Mutations in an antibody Fv directed at a putative pterin-4-alpha-carbinolamine dehydratase

The target was a putative pterin-4-alpha-carbinolamine dehydratase from Bacillales.

Target sequence: MERLSDEQIEIELENLANWKLVDEKWIRRRYKFKDYLNGVEFVRKVAEYAEGKNHHPNIAIDYKVVTLKISSWEMRGLTDLDFEMAQHFDELYEEQEQ

Starting Fv, numbered sequentially along each chain: VH: QVQLQESGPGLVKPSETLSLTCTVSGGSTSSRKSYLGWIRQPPGKGLEWIGSIVAGRLTYYNPSLKSRVTISVDTSKNQFSLKMNSMTAADTAVYYCARGELPGGGGRGSYSRYSFEYWGQGTLVTVSS VL: QSALTQPPSVSGAPGQRVAISCTGSSANSRYYSYVHWYQQLPRTAPKLLIYGSRRRPSGVPDRFSGSQSGTSASLVITGLQPEDEADYFCQSFLLNQRALVFGTGTKVTVL

All structures and binding effects described here are computed predictions, not experimental measurements.

1. The first mutant combined heavy Y60W with light R54L and R98L. Heavy Tyr60 and light Arg54 had only grazed target Gln8 and Glu95, respectively, while light Arg98 bonded to the backbone of target Glu2 and formed salt bridges with Glu2 and Asp80. Predicted binding was greatly reduced from the start. No reliable complex was modelled, possibly because leucine cannot replace arginine's pairing with acidic residues.

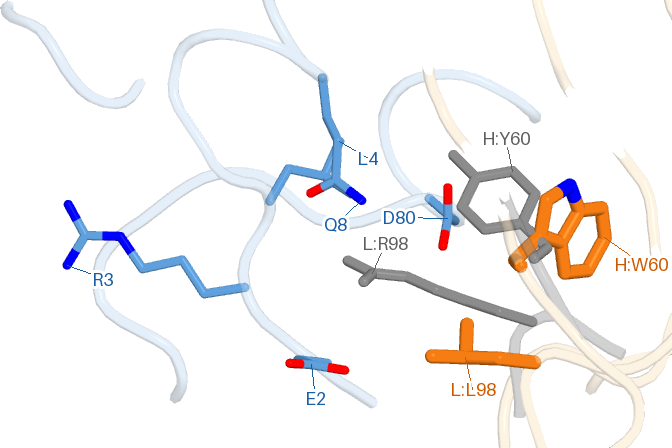
Light R98L and heavy Y60W are overlaid on the earlier pose near target Glu2, Gln8 and Asp80, with old side chains gray, new ones orange and target residues blue. Throughout, dashed lines are the polar contacts of just the one model drawn; some don't hold up in repeat predictions, and the text doesn't count them.

2. Heavy R32L was made with light Y31I and R55L. Heavy Arg32 had lain at the edge of target Glu14 and Asn15, light Tyr31 against Met1, and light Arg55 in a salt bridge with Glu95. Computed binding went down sharply, leaving the starting design as the current lead. The Fv could not be placed with confidence; removing positive charges beside target glutamates may again have contributed.

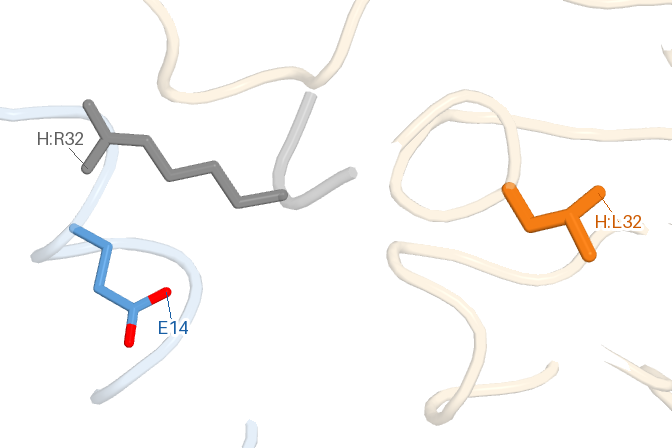
Heavy R32L is overlaid on the earlier pose beside target Glu14.

3. Heavy G107D and Y111D accompanied light R98K. Heavy Gly107 had no stable contact, heavy Tyr111 rested on target Glu91 and Glu95 and hydrogen-bonded to the latter, and light Arg98 held Glu2 and Asp80. The predicted effect was strongly negative. No dependable pose emerged, so keeping a positive charge at light 98 was not enough in this combination.

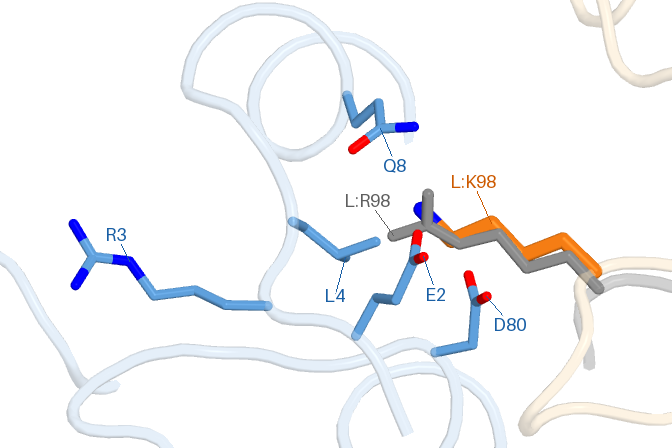
Light R98K is shown with target Glu2, Gln8 and Asp80.

4. This mutant carried heavy G106R, heavy S110K and light R98N. Heavy Gly106 had no steady partner, heavy Ser110 lay against target Gln87 and Glu91, and light Arg98 paired with Glu2 and Asp80. It was predicted to bind far more weakly. Its placement was uncertain despite a net gain in positive charge, suggesting that where a charge sits matters.

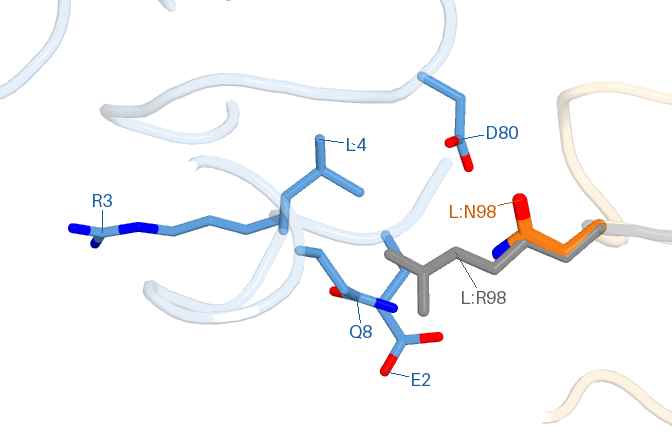
Light R98N is overlaid on the earlier pose near target Glu2 and Asp80.

5. Heavy Y60L was paired with light Y34Q. Heavy Tyr60 had brushed target Gln8, and light Tyr34 both contacted and hydrogen-bonded to His88. The mutant was far inferior by the score. Without a trustworthy complex, the loss could not be assigned to either tyrosine.

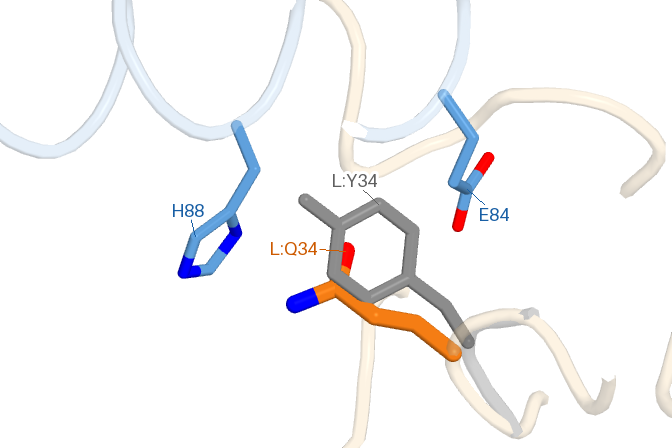
Light Y34Q is overlaid on the earlier pose near target Glu84 and His88.

6. The light chain received Y32F, F93Y and N96D. Tyr32 had bonded through its backbone to target Lys53, Phe93 had no stable contact, and Asn96 rested on target Met1. Predicted binding was improved, and this mutant became the current lead. Light Phe32 kept the backbone bond, Asp96 drew back from target Met1, and light Ser29 gained a bond to the target Gly52 backbone. Light Tyr93 now lay against target Asp80 and hydrogen-bonded to it. Its added hydroxyl was a plausible contributor, although never tested alone.

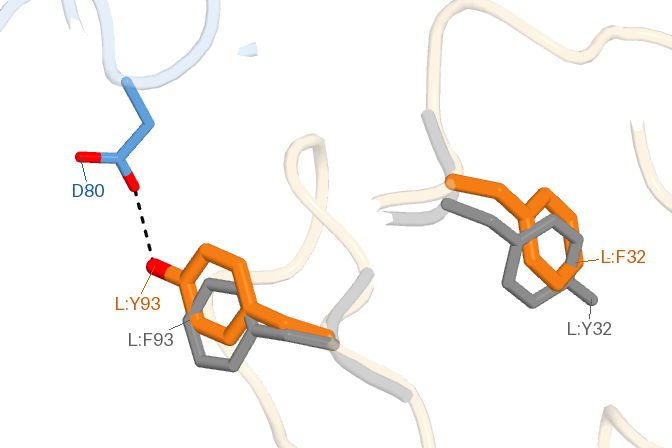
Light Y32F and F93Y are shown with target Asp80.

7. Heavy V54L, G105E and Y111D were introduced together. Val54 had skimmed target Ile11, Gly105 had no steady partner, and Tyr111 contacted Glu91 and bonded to Glu95. Predicted binding was essentially unchanged, and the current lead was retained. The Fv adopted a different pose, with heavy Leu54 against target Glu91 and neither new acidic residue engaged. The result therefore said little about their suitability in the original orientation.

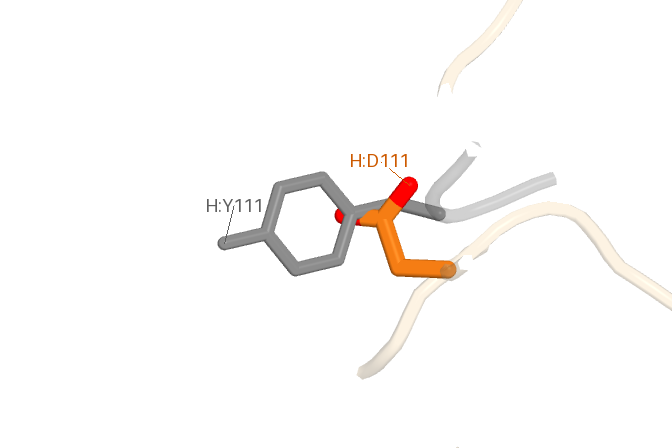
Heavy Y111D is shown with the old binder overlaid on the new pose and no target residue close enough to draw.

8. Heavy R57H and Y111L were combined with light R98T. In the current lead, heavy Arg57 lay along target Glu7 and Ile11 and formed salt bridges with Glu7 and Glu10, while heavy Tyr111 engaged Glu91 and Glu95. Light Arg98 bonded to target Gln8 and paired with Asp80. Computed binding fell steeply. No credible complex remained, perhaps because histidine and threonine lack arginine's reach and dependable charge.

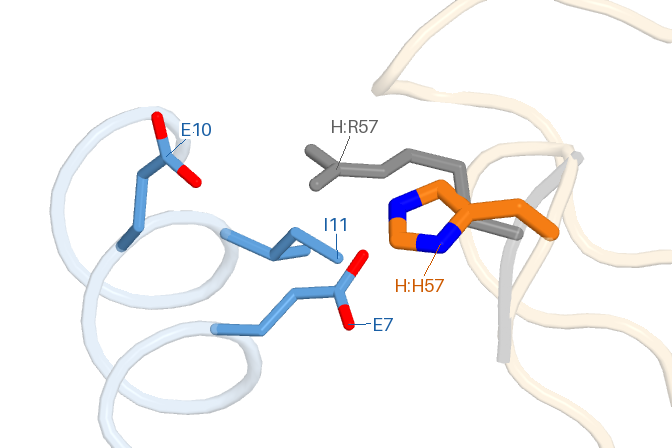
Heavy R57H is overlaid on the earlier pose near target Glu7, Glu10 and Ile11.

9. Light F32A and S33G altered neighbors in CDR-L1. The Phe32 backbone had bonded to target Lys53, and Ser33 to Glu84. Much weaker binding was predicted. The pose was unresolved; glycine lacks serine's hydroxyl, and the smaller residues may also have loosened the loop.

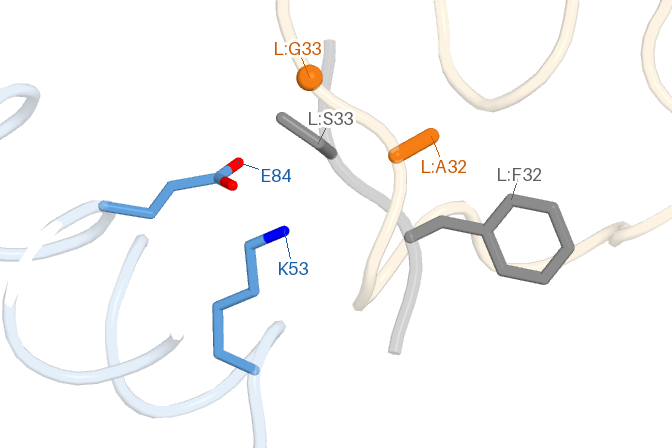
Light F32A and S33G are shown with target Lys53 and Glu84.

10. Heavy G109D was tested with light R30Y. Heavy Gly109 had bordered target Glu91, and light Arg30 lay against Lys53 and Leu81. The predicted effect was negative. Heavy Asp109 placed its charge near target Glu91, probably causing repulsion, while light Tyr30 contacted Lys53 and Asn54 but left Leu81. The salt bridge between heavy Arg113 and target Glu84 was also lost.

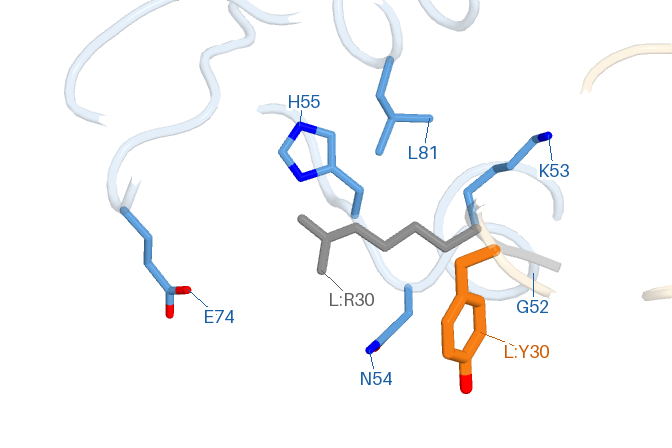
Light R30Y is shown with target Lys53, Asn54 and Leu81.

11. Heavy P103G was combined with light S33G. Heavy Pro103 had lightly contacted target Asn15 and Gln87, and light Ser33 hydrogen-bonded to Glu84. Predicted binding was reduced. Both glycines made only marginal contacts, and light Tyr93 switched its hydrogen bond from target Asp80 to Glu84. As in mutant 9, the missing hydroxyl and greater loop flexibility were plausible causes.

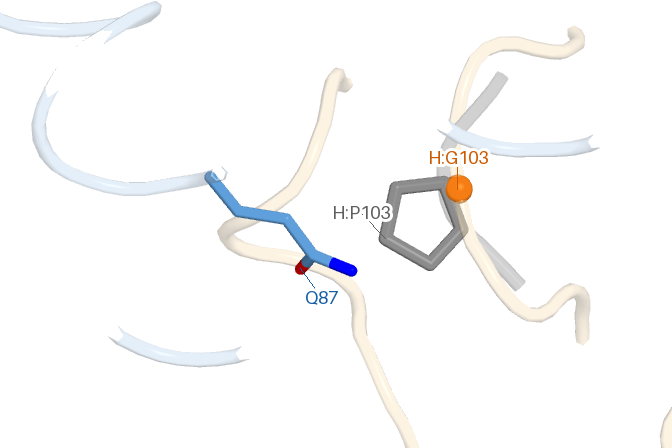
Heavy P103G is shown beside target Gln87.

12. The heavy chain received Y60F, G104S and G109A. Tyr60 had hydrogen-bonded to target Gln8 in the current lead, while Gly104 and Gly109 grazed Asn15 and Glu91, respectively. Computed binding went down markedly. Heavy Phe60 could not make the hydrogen bond, and salt bridges from heavy Arg57 to target Glu10 and heavy Arg113 to target Glu84 disappeared. Replacing the glycines may have disturbed the shape of CDR-H3.

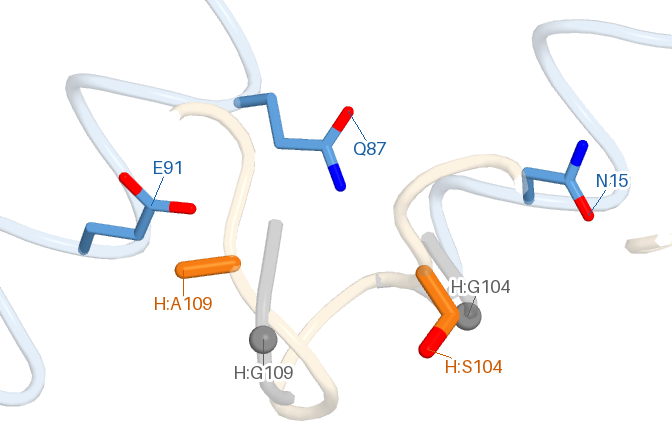
Heavy G104S and G109A are shown with target Asn15, Gln87 and Glu91.

13. Heavy G107A and R113G both fell in CDR-H3. Gly107 had no stable contact, whereas Arg113 formed salt bridges with target Glu12 and Glu84 and lay against Gln87. This mutant was predicted to bind more weakly. Neither replacement engaged the target, making the lost charge pairing the likeliest explanation.

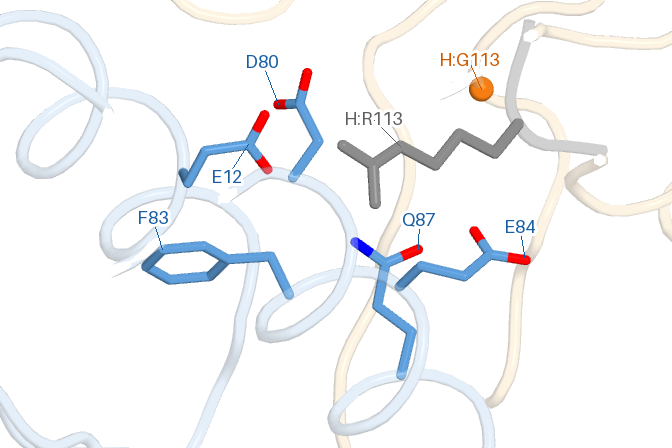
Heavy R113G is shown with target Glu12, Glu84 and Gln87.

14. Light Y34S, L95F and R98K were made together. Tyr34 had bonded to target His88, Leu95 nestled among Met1, Asp80, Leu81 and Glu84, and Arg98 engaged Gln8 and Asp80. The mutant was inferior by the score. Light Ser34 bonded to target Glu84 and light Phe95 kept the leucine's partners, but light Lys98 merely rested on target Glu2. Consistent with the earlier replacements at this position, arginine's broad guanidinium group may have been needed to hold Asp80.

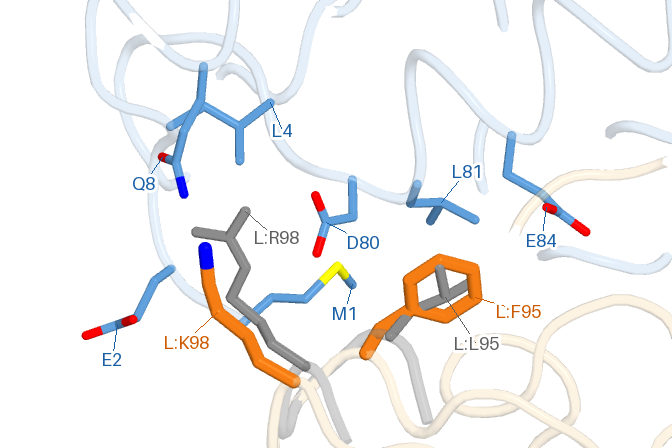
Light L95F and R98K are shown with target Met1, Glu2, Gln8, Asp80, Leu81 and Glu84.

15. Heavy Y35I accompanied light R30Q and Y34T. Heavy Tyr35 had no steady partner, light Arg30 contacted target Lys53 and Leu81, and light Tyr34 bonded to His88. Computed binding went up, and the mutant became the current lead. Heavy Ile35 stayed clear of the target, and light Thr34 only skimmed Glu84, so the His88 bond was dispensable here. Light Gln30 kept target Leu81 and bonded to the Lys53 backbone. A neutral amide may have suited this spot better than a positive charge beside a lysine.

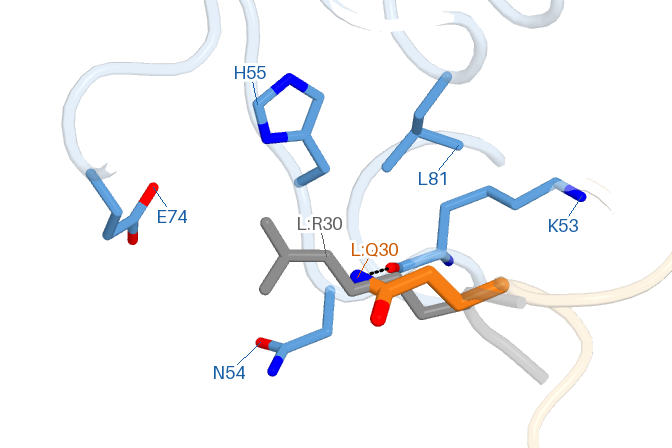
Light R30Q is shown with target Lys53, Asn54 and Leu81.

16. Heavy Y60E was paired with light R54K. Heavy Tyr60 had bonded to target Gln8, and light Arg54 by now formed a salt bridge with Glu95. Predicted binding was reduced. Light Lys54 preserved that bridge, but heavy Glu60 found no partner, and both heavy Arg113 and light Tyr93 lost target Asp80. An extra carboxylate may have been unfavorable near so acidic a surface.

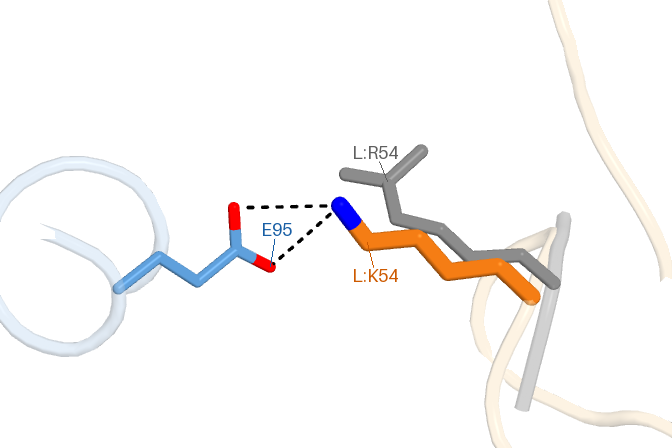
Light R54K is shown beside target Glu95.

17. Heavy Y60V and P103E replaced a tyrosine bonded to target Gln8 and a proline resting on Gln87. The predicted effect was negative. Heavy Val60 made no stable contact, heavy Glu103 lay against target Asn15, and heavy Leu58 lost Glu7. As in mutant 11, removing the proline may have cost CDR-H3 some rigidity.

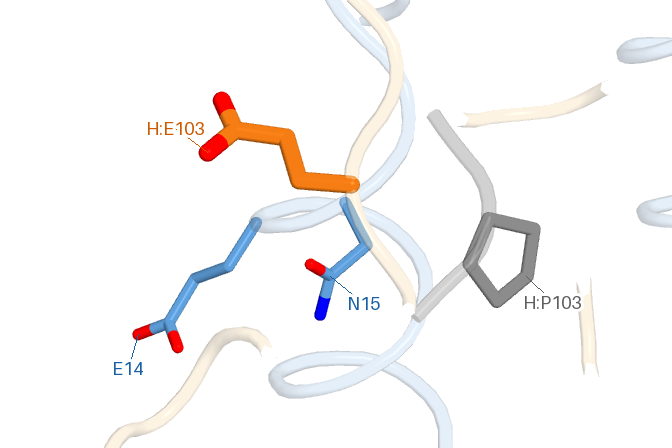
Heavy P103E is shown near target Glu14 and Asn15, with the old binder overlaid on the new pose.

18. Heavy S31F and V54I changed residues in CDR-H1 and CDR-H2 that had no steady target contact. The mutant was predicted to bind more tightly and became the current lead. Neither new side chain engaged the target. Elsewhere, the heavy Ser110 backbone bonded to target Gln87 and light Arg55 settled against Glu95, while heavy Tyr60 lost its bond to Gln8. Direct contacts did not explain the gain, which may have come from altered loop packing.

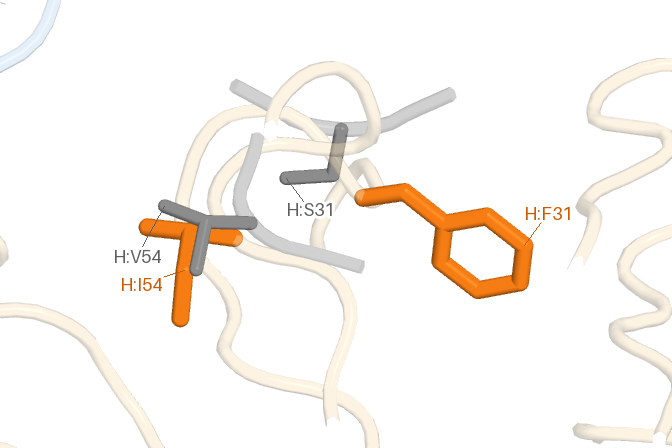
Heavy V54I and S31F are shown with no target residue close enough to draw.

Mutant 18 was the best design overall, with a confidently modelled interface and predicted binding far above that of the start. It carried heavy S31F, Y35I and V54I and light R30Q, Y32F, Y34T, F93Y and N96D.

Final Fv: VH: QVQLQESGPGLVKPSETLSLTCTVSGGSTSFRKSILGWIRQPPGKGLEWIGSIIAGRLTYYNPSLKSRVTISVDTSKNQFSLKMNSMTAADTAVYYCARGELPGGGGRGSYSRYSFEYWGQGTLVTVSS VL: QSALTQPPSVSGAPGQRVAISCTGSSANSQYFSTVHWYQQLPRTAPKLLIYGSRRRPSGVPDRFSGSQSGTSASLVITGLQPEDEADYFCQSYLLDQRALVFGTGTKVTVL

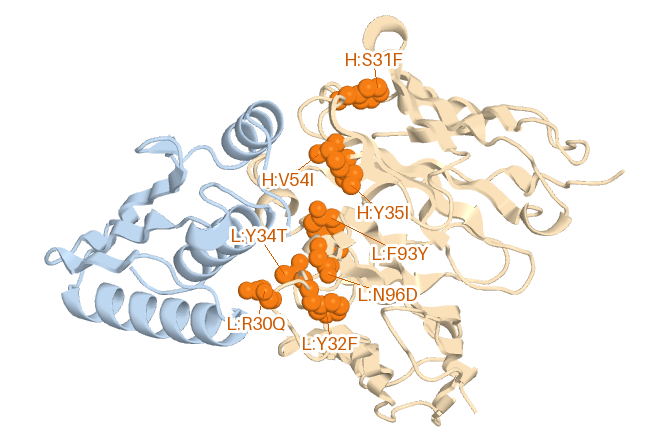
The final complex is shown with the target pale blue, the binder pale orange and side chains that differ from the start as orange spheres.

Because mutations were always made in groups, individual preferences remained inferences. The predictions favored arginines facing the target's acidic helices: heavy Arg57 at Glu7 and Glu10, heavy Arg32 at Glu14, heavy Arg113 at Glu12, Asp80 and Glu84, and light Arg54 and Arg55 at Glu95. They also favored keeping light Arg98 and heavy Tyr60, although neither made a firm contact in the final model.

Neutral hydrogen-bonding groups suited light Tyr93 at target Asp80, light Ser33 at Glu84, light Gln30 at the Lys53 backbone and heavy Tyr111 at Glu94. Hydrophobic contact came from heavy Leu58 at target Ile11, heavy Pro103 at Gln87, and light Tyr31 and Leu95 around Met1, with Leu95 also reaching Leu81. The predictions disfavored combinations that removed interface arginines facing acids, placed a carboxylate beside target Glu91, put glycine at light 33, or replaced heavy Pro103, Gly104 or Gly109.